# Reading a minibinder's interface with Gp24, edit by edit

The target was the structural cement protein Gp24 from Negativicutes, or possibly one domain of it.

Target sequence: MAQNKPFTWYADQDAVGYPGLKADTTTDVIDSLAAESGINPGDPVLRGTNADQVKAATAATDGKNVIGVAVHVHREPAESGAAYYEAGYTVPVMTFGDIYVTAGGDVAPGDAVDIAFGDDKVPVYTKSAGTNTVPNMTFLDKGAKGDVVRVRIRH

The binder was a helical minibinder of 68 residues.

Starting sequence: SSEERRRRVYEVLLRRGRERFGKPSEDFYEALEEFLDRYPRYLEEFSDGELFWLFRYFLAAYRRRRAQ

This is the structural model for those sequences.
Amino acid sequence: MAQNKPFTWYADQDAVGYPGLKADTTTDVIDSLAAESGINPGDPVLRGTNADQVKAATAATDGKNVIGVAVHVHREPAESGAAYYEAGYTVPVMTFGDIYVTAGGDVAPGDAVDIAFGDDKVPVYTKSAGTNTVPNMTFLDKGAKGDVVRVRIRH
Amino acid sequence: SSEERRRRVYEVLLRRGRERFGKPSEDFYEALEEFLDRYPRYLEEFSDGELFWLFRYFLAAYRRRRAQ
Repeated sequence: MAQNKPFTWYADQDAVGYPGLKADTTTDVIDSLAAESGINPGDPVLRGTNADQVKAATAATDGKNVIGVAVHVHREPAESGAAYYEAGYTVPVMTFGDIYVTAGGDVAPGDAVDIAFGDDKVPVYTKSAGTNTVPNMTFLDKGAKGDVVRVRIRH
Repeated sequence: SSEERRRRVYEVLLRRGRERFGKPSEDFYEALEEFLDRYPRYLEEFSDGELFWLFRYFLAAYRRRRAQ
């Protein structure tokens, strides 16, 4: 049925990534830490209350405290659960490497990163305005709002 | 089989769509078919226990389609 698909549509879809998918483009460091509260793959995370804990960012102002991104490790989360990694679960957090995340607006290679919250309070990654810049994180791909793009983390 | 797998994934995602939107639009059905045709990797890499979670990725694609 679909005819004359727009070139842009194909470019957007060729990424074949999903939030929290490791990119195979560099060496990475992934730490196993305990979820203090629910965490989803692709979420930006910060240190939790205890040394072995992390928690998901809940506001744009958390950007400056982000230490990494939650990695998608395939498992079978509870259907009734609010999060992929529920509180108390071990969550794999990438602190160094390249990983796929959802862009919250127009982004380009080299752009610094802010955290924002899209529909249903889903965290997204946007071009930084300079106030709450995620430390040591940059975009690797050009993208638009909703695109799944790579970020590079050097935490 | 891959046809059985596609049918199962379609049913799960459609159920989630009904839960979220009530009565999905024709555009929703079109977007769902396109998503499953475009991303055979999702059919292979996501287990049955993860299918309701795959809805989040479909929803991102659907919202982008609607913004056009």

The site on Gp24 consisted mostly of loops, including Val16 to Pro19 and His72 to Pro77, with some strand residues such as Val122 and Pro123. It mixed aromatic rings and small nonpolar groups with charged side chains, more of them acidic than basic.

All structures and binding effects here were predicted by computation, and none was measured in a laboratory. Each step was compared with the baseline, meaning the best design up to that point. The first baseline was the starting design, which could not be placed on the target with confidence.

## 1. F46W and E50D

The call on F46W with E50D was worse predicted binding. The edits enlarged an aromatic ring in a binder loop and shortened an acidic side chain in helix 4. Neither design had a reliable pose, so contacts could not explain the loss, and this step did not separate the two edits.

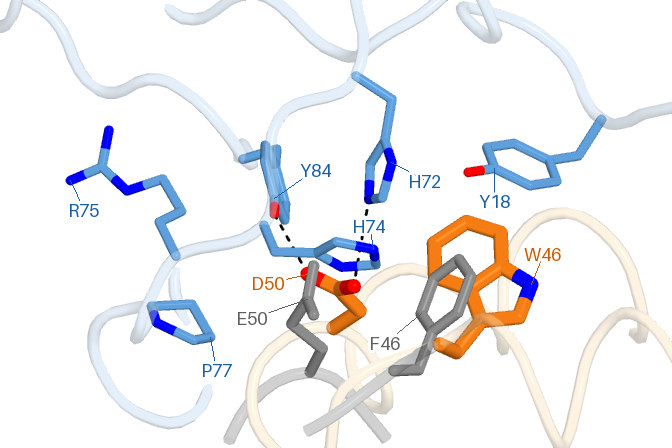
F46W and E50D, with old side chains in gray, new ones in orange, and target residues including Tyr18, His72 and His74 in blue. Each close-up shows one of several predicted models, with close polar atoms joined by dashes; some don't hold up in repeat predictions, and the text doesn't count them.

## 2. E45H and R63V

E45H with R63V was a predicted loss for binding. The binder gave up an acid in helix 3 and a base in helix 4. Valine is a relatively poor helix former, which may have mattered, but with no dependable pose the cause stayed open.

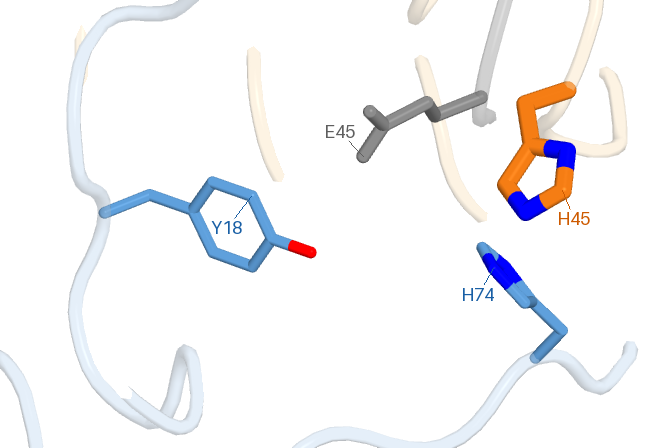
E45H beside target Tyr18 and His74.

## 3. R56N

If R56N was introduced, binding was expected to stay about the same. A long, positive side chain in helix 4 became a short, neutral amide. The binder's placement remained uncertain, and the edit was not kept.

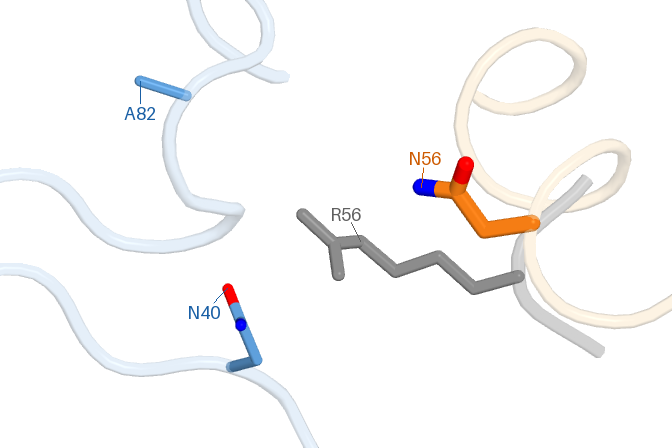
R56N with target Asn40 and Ala82.

## 4. R16K

When R16K was assessed, the binder was predicted to perform like the baseline. Lysine preserved the positive charge at this helix 1 position, so a neutral result was chemically plausible. No clear pose emerged, and Arg16 stayed in the binder.

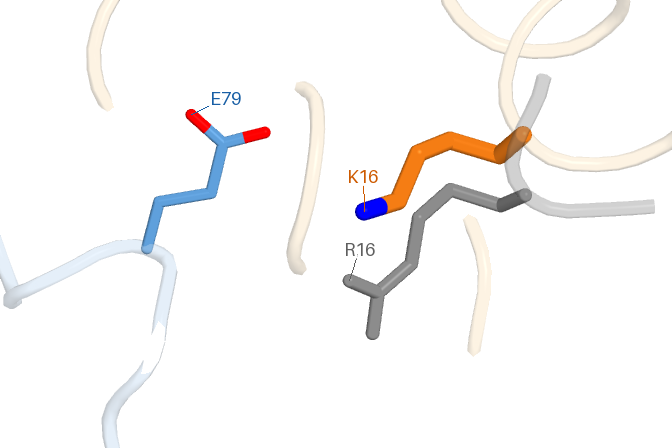
R16K near target Glu79.

## 5. E50D

The E50D variant was modelled to bind less tightly than the baseline. This isolated one edit from step 1 and showed that it was unfavorable by itself. Aspartate has glutamate's charge but is one methylene shorter, suggesting that reach mattered at binder position 50, although there was no trustworthy pose to confirm it.

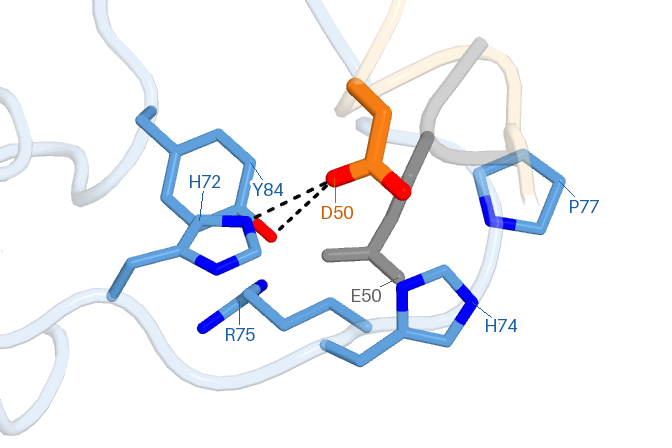
E50D among target residues including His72, His74 and Tyr84.

## 6. R63H

For R63H, the call was no difference in predicted binding. A mostly neutral ring replaced a helix 4 arginine, the pose stayed unresolved, and the baseline stood. Losing this charge was therefore unlikely to be the whole explanation for step 2.

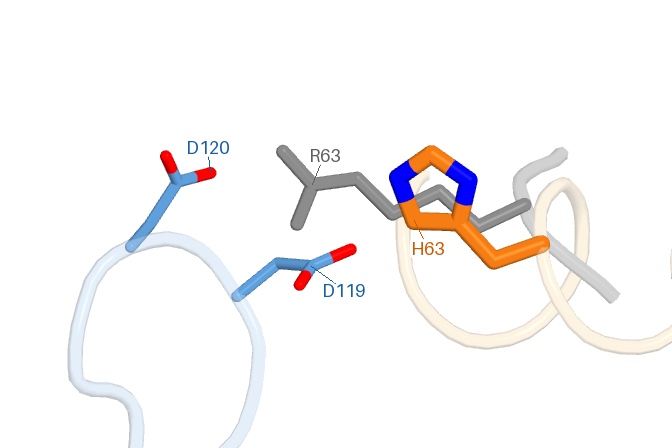
R63H alongside target Asp119 and Asp120.

## 7. F46Q and Y57K

F46Q with Y57K was a computed loss for binding. Each edit exchanged an aromatic ring for a flexible polar side chain. The binder may have lost surface suited to burial, but neither design docked convincingly, and neither edit could be blamed alone.

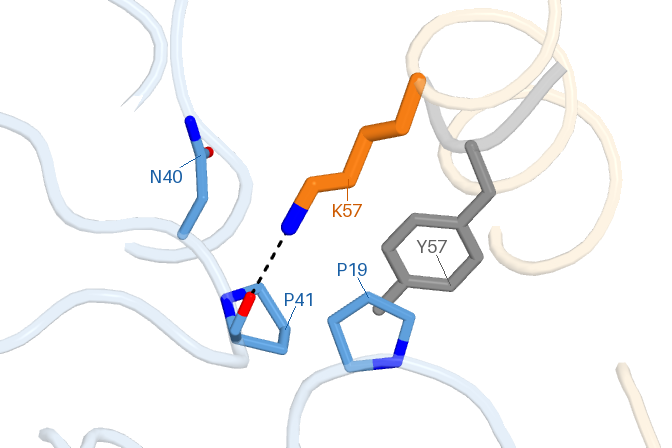
Y57K with target Pro19, Asn40 and Pro41, the old binder laid onto the new pose.

## 8. E34L and E45P

With E34L and E45P introduced, binding was expected to remain much the same. Both removed acids, from helices 2 and 3 respectively. Proline usually disrupts a helix, but binder position 45 bordered a loop, where it may have been easier to accommodate. The pose was still uncertain, and neither edit was retained.

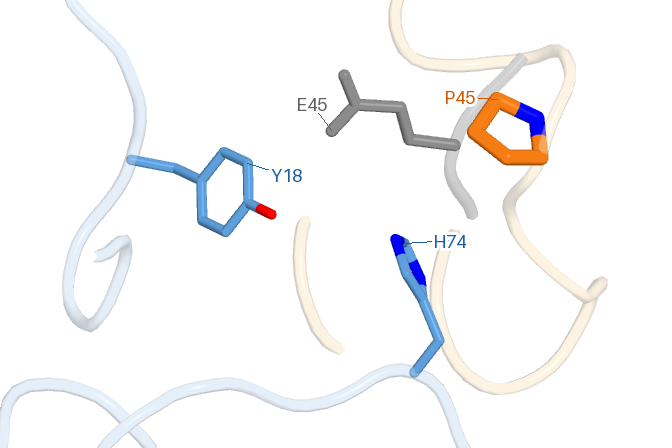
E45P beside target Tyr18 and His74.

## 9. R15E and S25G

Assessed together, R15E and S25G left predicted binding level with the baseline. The first reversed a charge in helix 1, and the second put a flexible glycine in a loop. Neither new residue touched the target consistently, and the starting design remained the baseline.

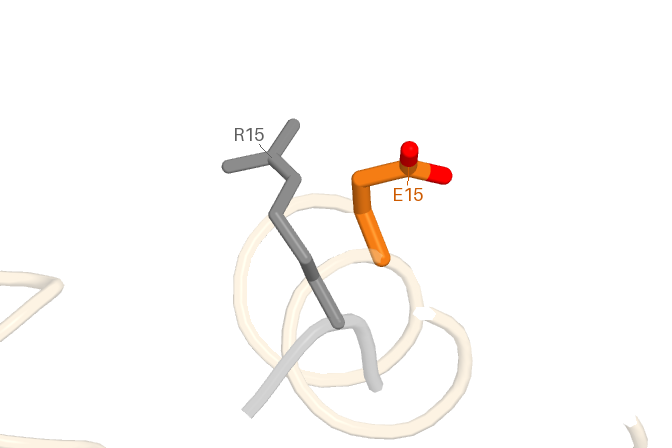
R15E, with no target residue close enough to draw.

## 10. R8E and R64A

The variant carrying R8E and R64A was predicted to bind far more tightly than the baseline. Unlike the starting design, it had a well-defined pose. Binder Glu8, in helix 1, made no lasting target contact, while Ala64, in helix 4, only grazed target Lys145.

Removing the binder's Arg64 may have relieved crowding or charge repulsion near that lysine. Alternatively, R8E may have steadied the arginine-rich first helix. Their contributions were not separated, and both edits were carried forward.

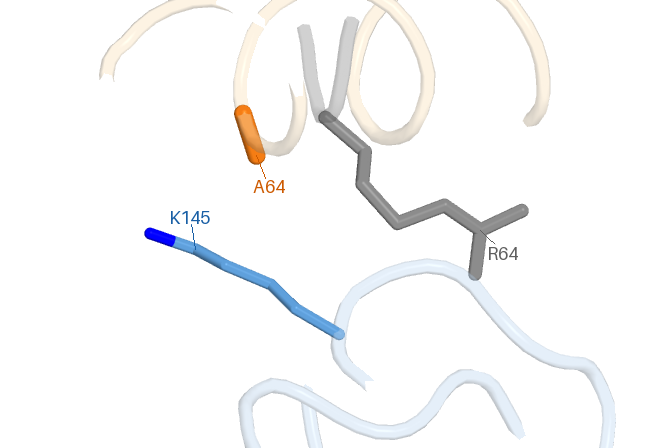
R64A near target Lys145, with the old binder superimposed on the new pose.

## 11. Y42Q

The call on Y42Q was far worse predicted binding. In helix 3, binder Tyr42 had packed against target Tyr18 and hydrogen-bonded to the backbone of target Val16. Glutamine instead lay against target Asp14 and hydrogen-bonded to it.

The pose shifted, and binder Arg16 lost its salt bridge to target Glu79. New contacts, including binder Tyr39 against target Tyr18, apparently did not compensate. In this baseline, the ring at position 42 seemed to help orient the binder.

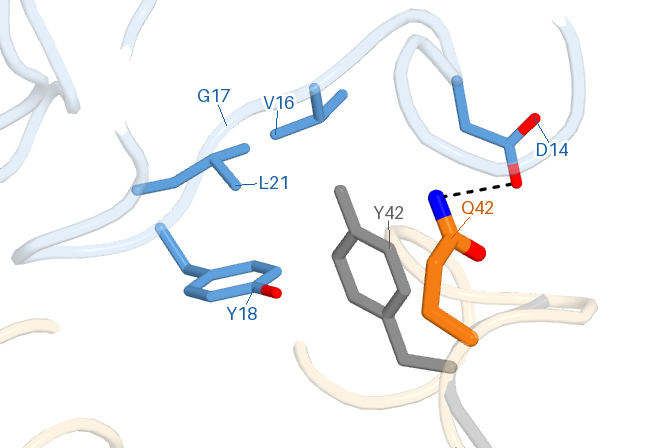
Y42Q among target residues including Asp14, Val16 and Tyr18.

## 12. W53V

W53V was a loss for modelled binding. From helix 4, binder Trp53 had spread across target Tyr18, Asn40, Pro41, His72 and Tyr84. Valine reached only Pro41 and Tyr84. The binder moved, gaining some contacts elsewhere but losing its salt bridges to target Glu79. A small branched side chain probably could not span separate target loops as the broad indole ring had.

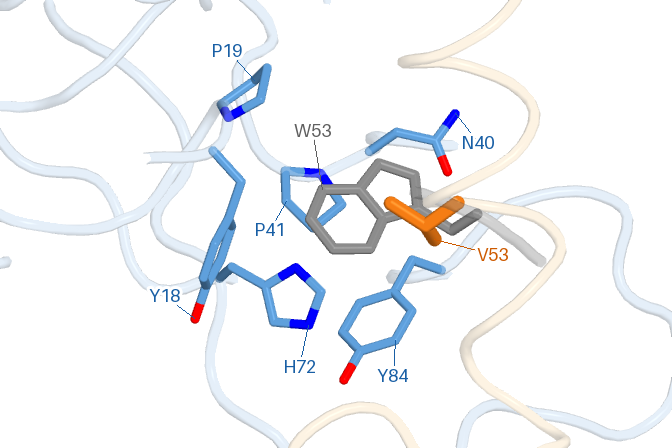
W53V with target residues including Tyr18, Pro41, His72 and Tyr84.

## 13. Y42Q and A60Q

If Y42Q and A60Q were introduced together, binding was expected to improve. In helix 4, binder Gln60 kept alanine's contacts with target Asp119 and Val122 and extended to Gly118. Binder Gln42 only brushed target Tyr18, but binder Tyr39 now packed against that ring.

This variant differed from the one in step 11 only by A60Q, so the longer side chain appeared to offset Y42Q here, perhaps by steadying the pose. An edit's effect can depend on what accompanies it. Both edits entered the baseline.

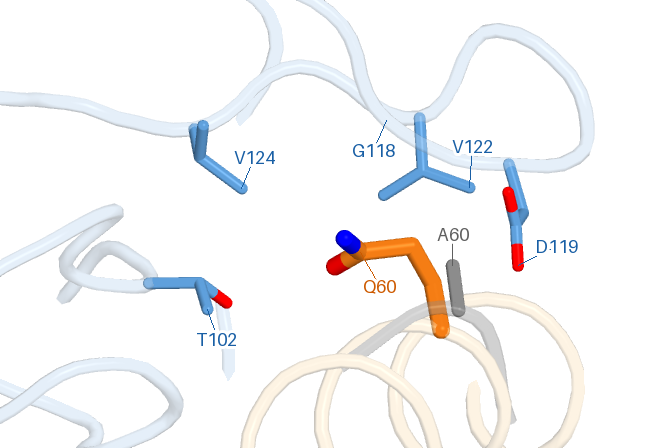
A60Q beside target residues including Gly118, Asp119 and Val122.

## 14. G49R and R56L

On assessment, the binder with G49R and R56L fell far below the baseline in predicted binding. Both positions lay in helix 4. Binder Gly49 had scarcely met target Pro77, whereas arginine packed against it and hydrogen-bonded to the backbone of target Ala78. Binder Arg56 had formed a salt bridge with target Asp120, whereas leucine merely skimmed target Val122.

The salt bridges from helix 1 to target Glu79 also disappeared. Lost charge pairing may have outweighed the new contacts, although R56N had been neutral in the starting design, so the damage could not be assigned to losing Arg56 alone.

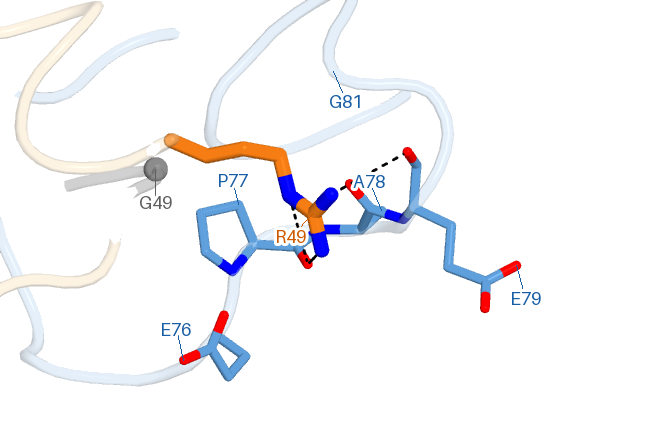
G49R near target residues including Pro77, Ala78 and Glu79.

## 15. D37E and Q60A

The variant with D37E and Q60A was computed to bind about as tightly as the baseline. Binder position 37, in helix 2, had no persistent target contact with either acid. Returning position 60 to alanine gave up target Gly118 but preserved packing against Asp119 and Val122.

Elsewhere, binder Arg63 gained a salt bridge to target Asp119 and binder Gln68 met target Lys145, while binder Arg16 lost its bridge to target Glu79. These changes may have balanced out. Gln60 was evidently not essential in every design carrying Gln42, but the baseline was unchanged and retained it.

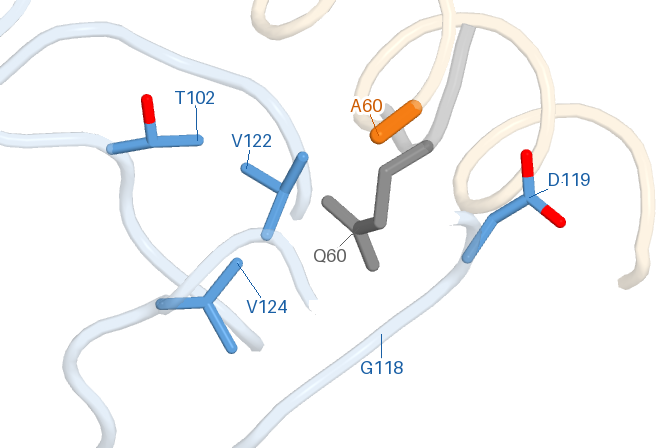
Q60A with target residues including Gly118, Asp119 and Val122.

## 16. R38M and R65Y

For R38M with R65Y, the call was much weaker predicted binding. In helix 2, binder Met38 kept arginine's contact with target Val16 and added Phe7. In helix 4, binder Arg65 had hydrogen-bonded to the backbone of target Gly146, but tyrosine lay against target Asn4 and Phe7 instead.

The pose shifted, and binder Arg15 lost its salt bridge to target Glu79. The more hydrophobic pair may have drawn the binder toward target Phe7 at the expense of its earlier fit.

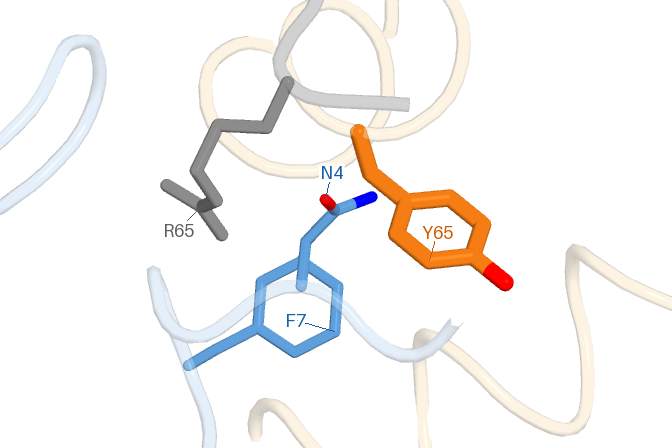
R65Y with target Asn4 and Phe7, the old binder overlaid on the new pose.

## 17. F46I and E50Q

F46I with E50Q was a large predicted loss for binding. The binder's loop residue Phe46 had nestled against target Tyr18, His72 and His74, while binder Glu50 had hydrogen-bonded to target His72, His74 and Tyr84. After the edits, the binder could no longer be placed reliably.

Isoleucine lacks a flat aromatic face, and glutamine replaces a charged hydrogen-bond acceptor with a neutral amide. Either could have upset this patch. The baseline's contacts also suggested a reason for step 5: aspartate may have been too short to engage those partners well.

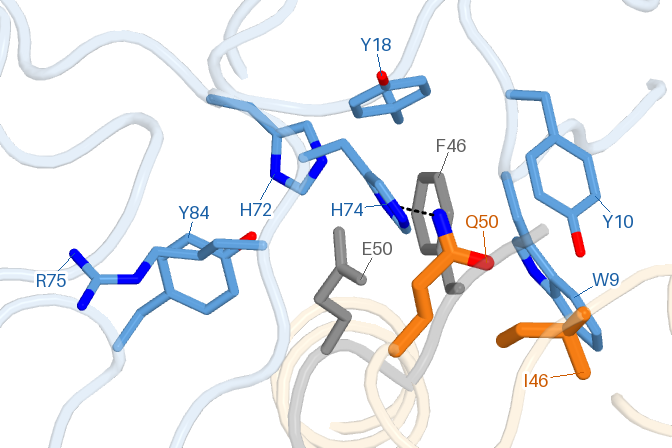
F46I and E50Q among target residues including Tyr18, His72, His74 and Tyr84.

## 18. V9A

With V9A introduced, binding was expected to improve. Neither valine nor alanine at this helix 1 position kept contact with the target, so the interface did not explain the gain. Alanine favors helices more than valine does and may have helped the binder's own fold. The edit was kept.

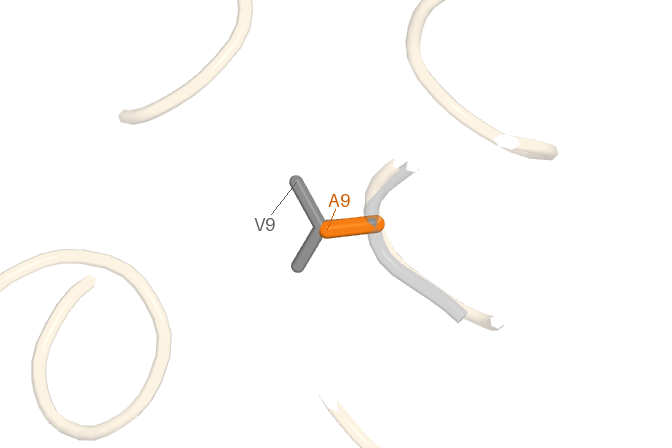
V9A, with no target residue near enough to be shown.

## The final design and what Gp24 wants from a binder

The best design came from step 18 and carried R8E, V9A, Y42Q, A60Q and R64A. It ranked far above the start in predicted binding and had a confidently modelled interface.

Final sequence: SSEERRREAYEVLLRRGRERFGKPSEDFYEALEEFLDRYPRQLEEFSDGELFWLFRYFLQAYRARRAQ

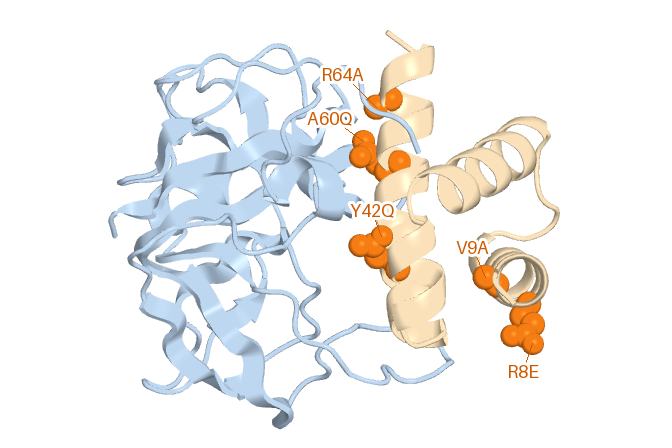
The whole final complex, with the target in pale blue, the binder in pale orange, and side chains that differ from the start as orange spheres.

The predictions favored an interface built on binder helix 4 and the loop before it. At its center were an aromatic ring at position 46, against target Tyr18, His72 and His74; a glutamate at 50, reaching those histidines and target Tyr84; and a broad tryptophan at 53, bridging target loops. Binder Tyr57 added ring packing and hydrogen bonds to target Asn40 and Asp43. Positions 46 and 57 were changed only alongside other edits, so their individual importance was less certain.

Around this center, the favored design paired binder Arg15 with target Glu79, and binder Arg20 and Arg56 with target Asp120. Binder Arg65 bonded to the backbone of target Gly146, and binder Tyr39 covered target Val16 and Tyr18. A small, neutral side chain at binder position 64 seemed to suit target Lys145, and alanine was preferred to valine at position 9, off the interface.

The predictions argued against shortening the binder's Glu50, shrinking Trp53, or introducing Y42Q alone. They also disfavored the paired edits that replaced Phe46, Tyr57, Arg56 or Arg65. New contacts were no guarantee of better predicted binding, especially when they came with a shifted pose and lost salt bridges.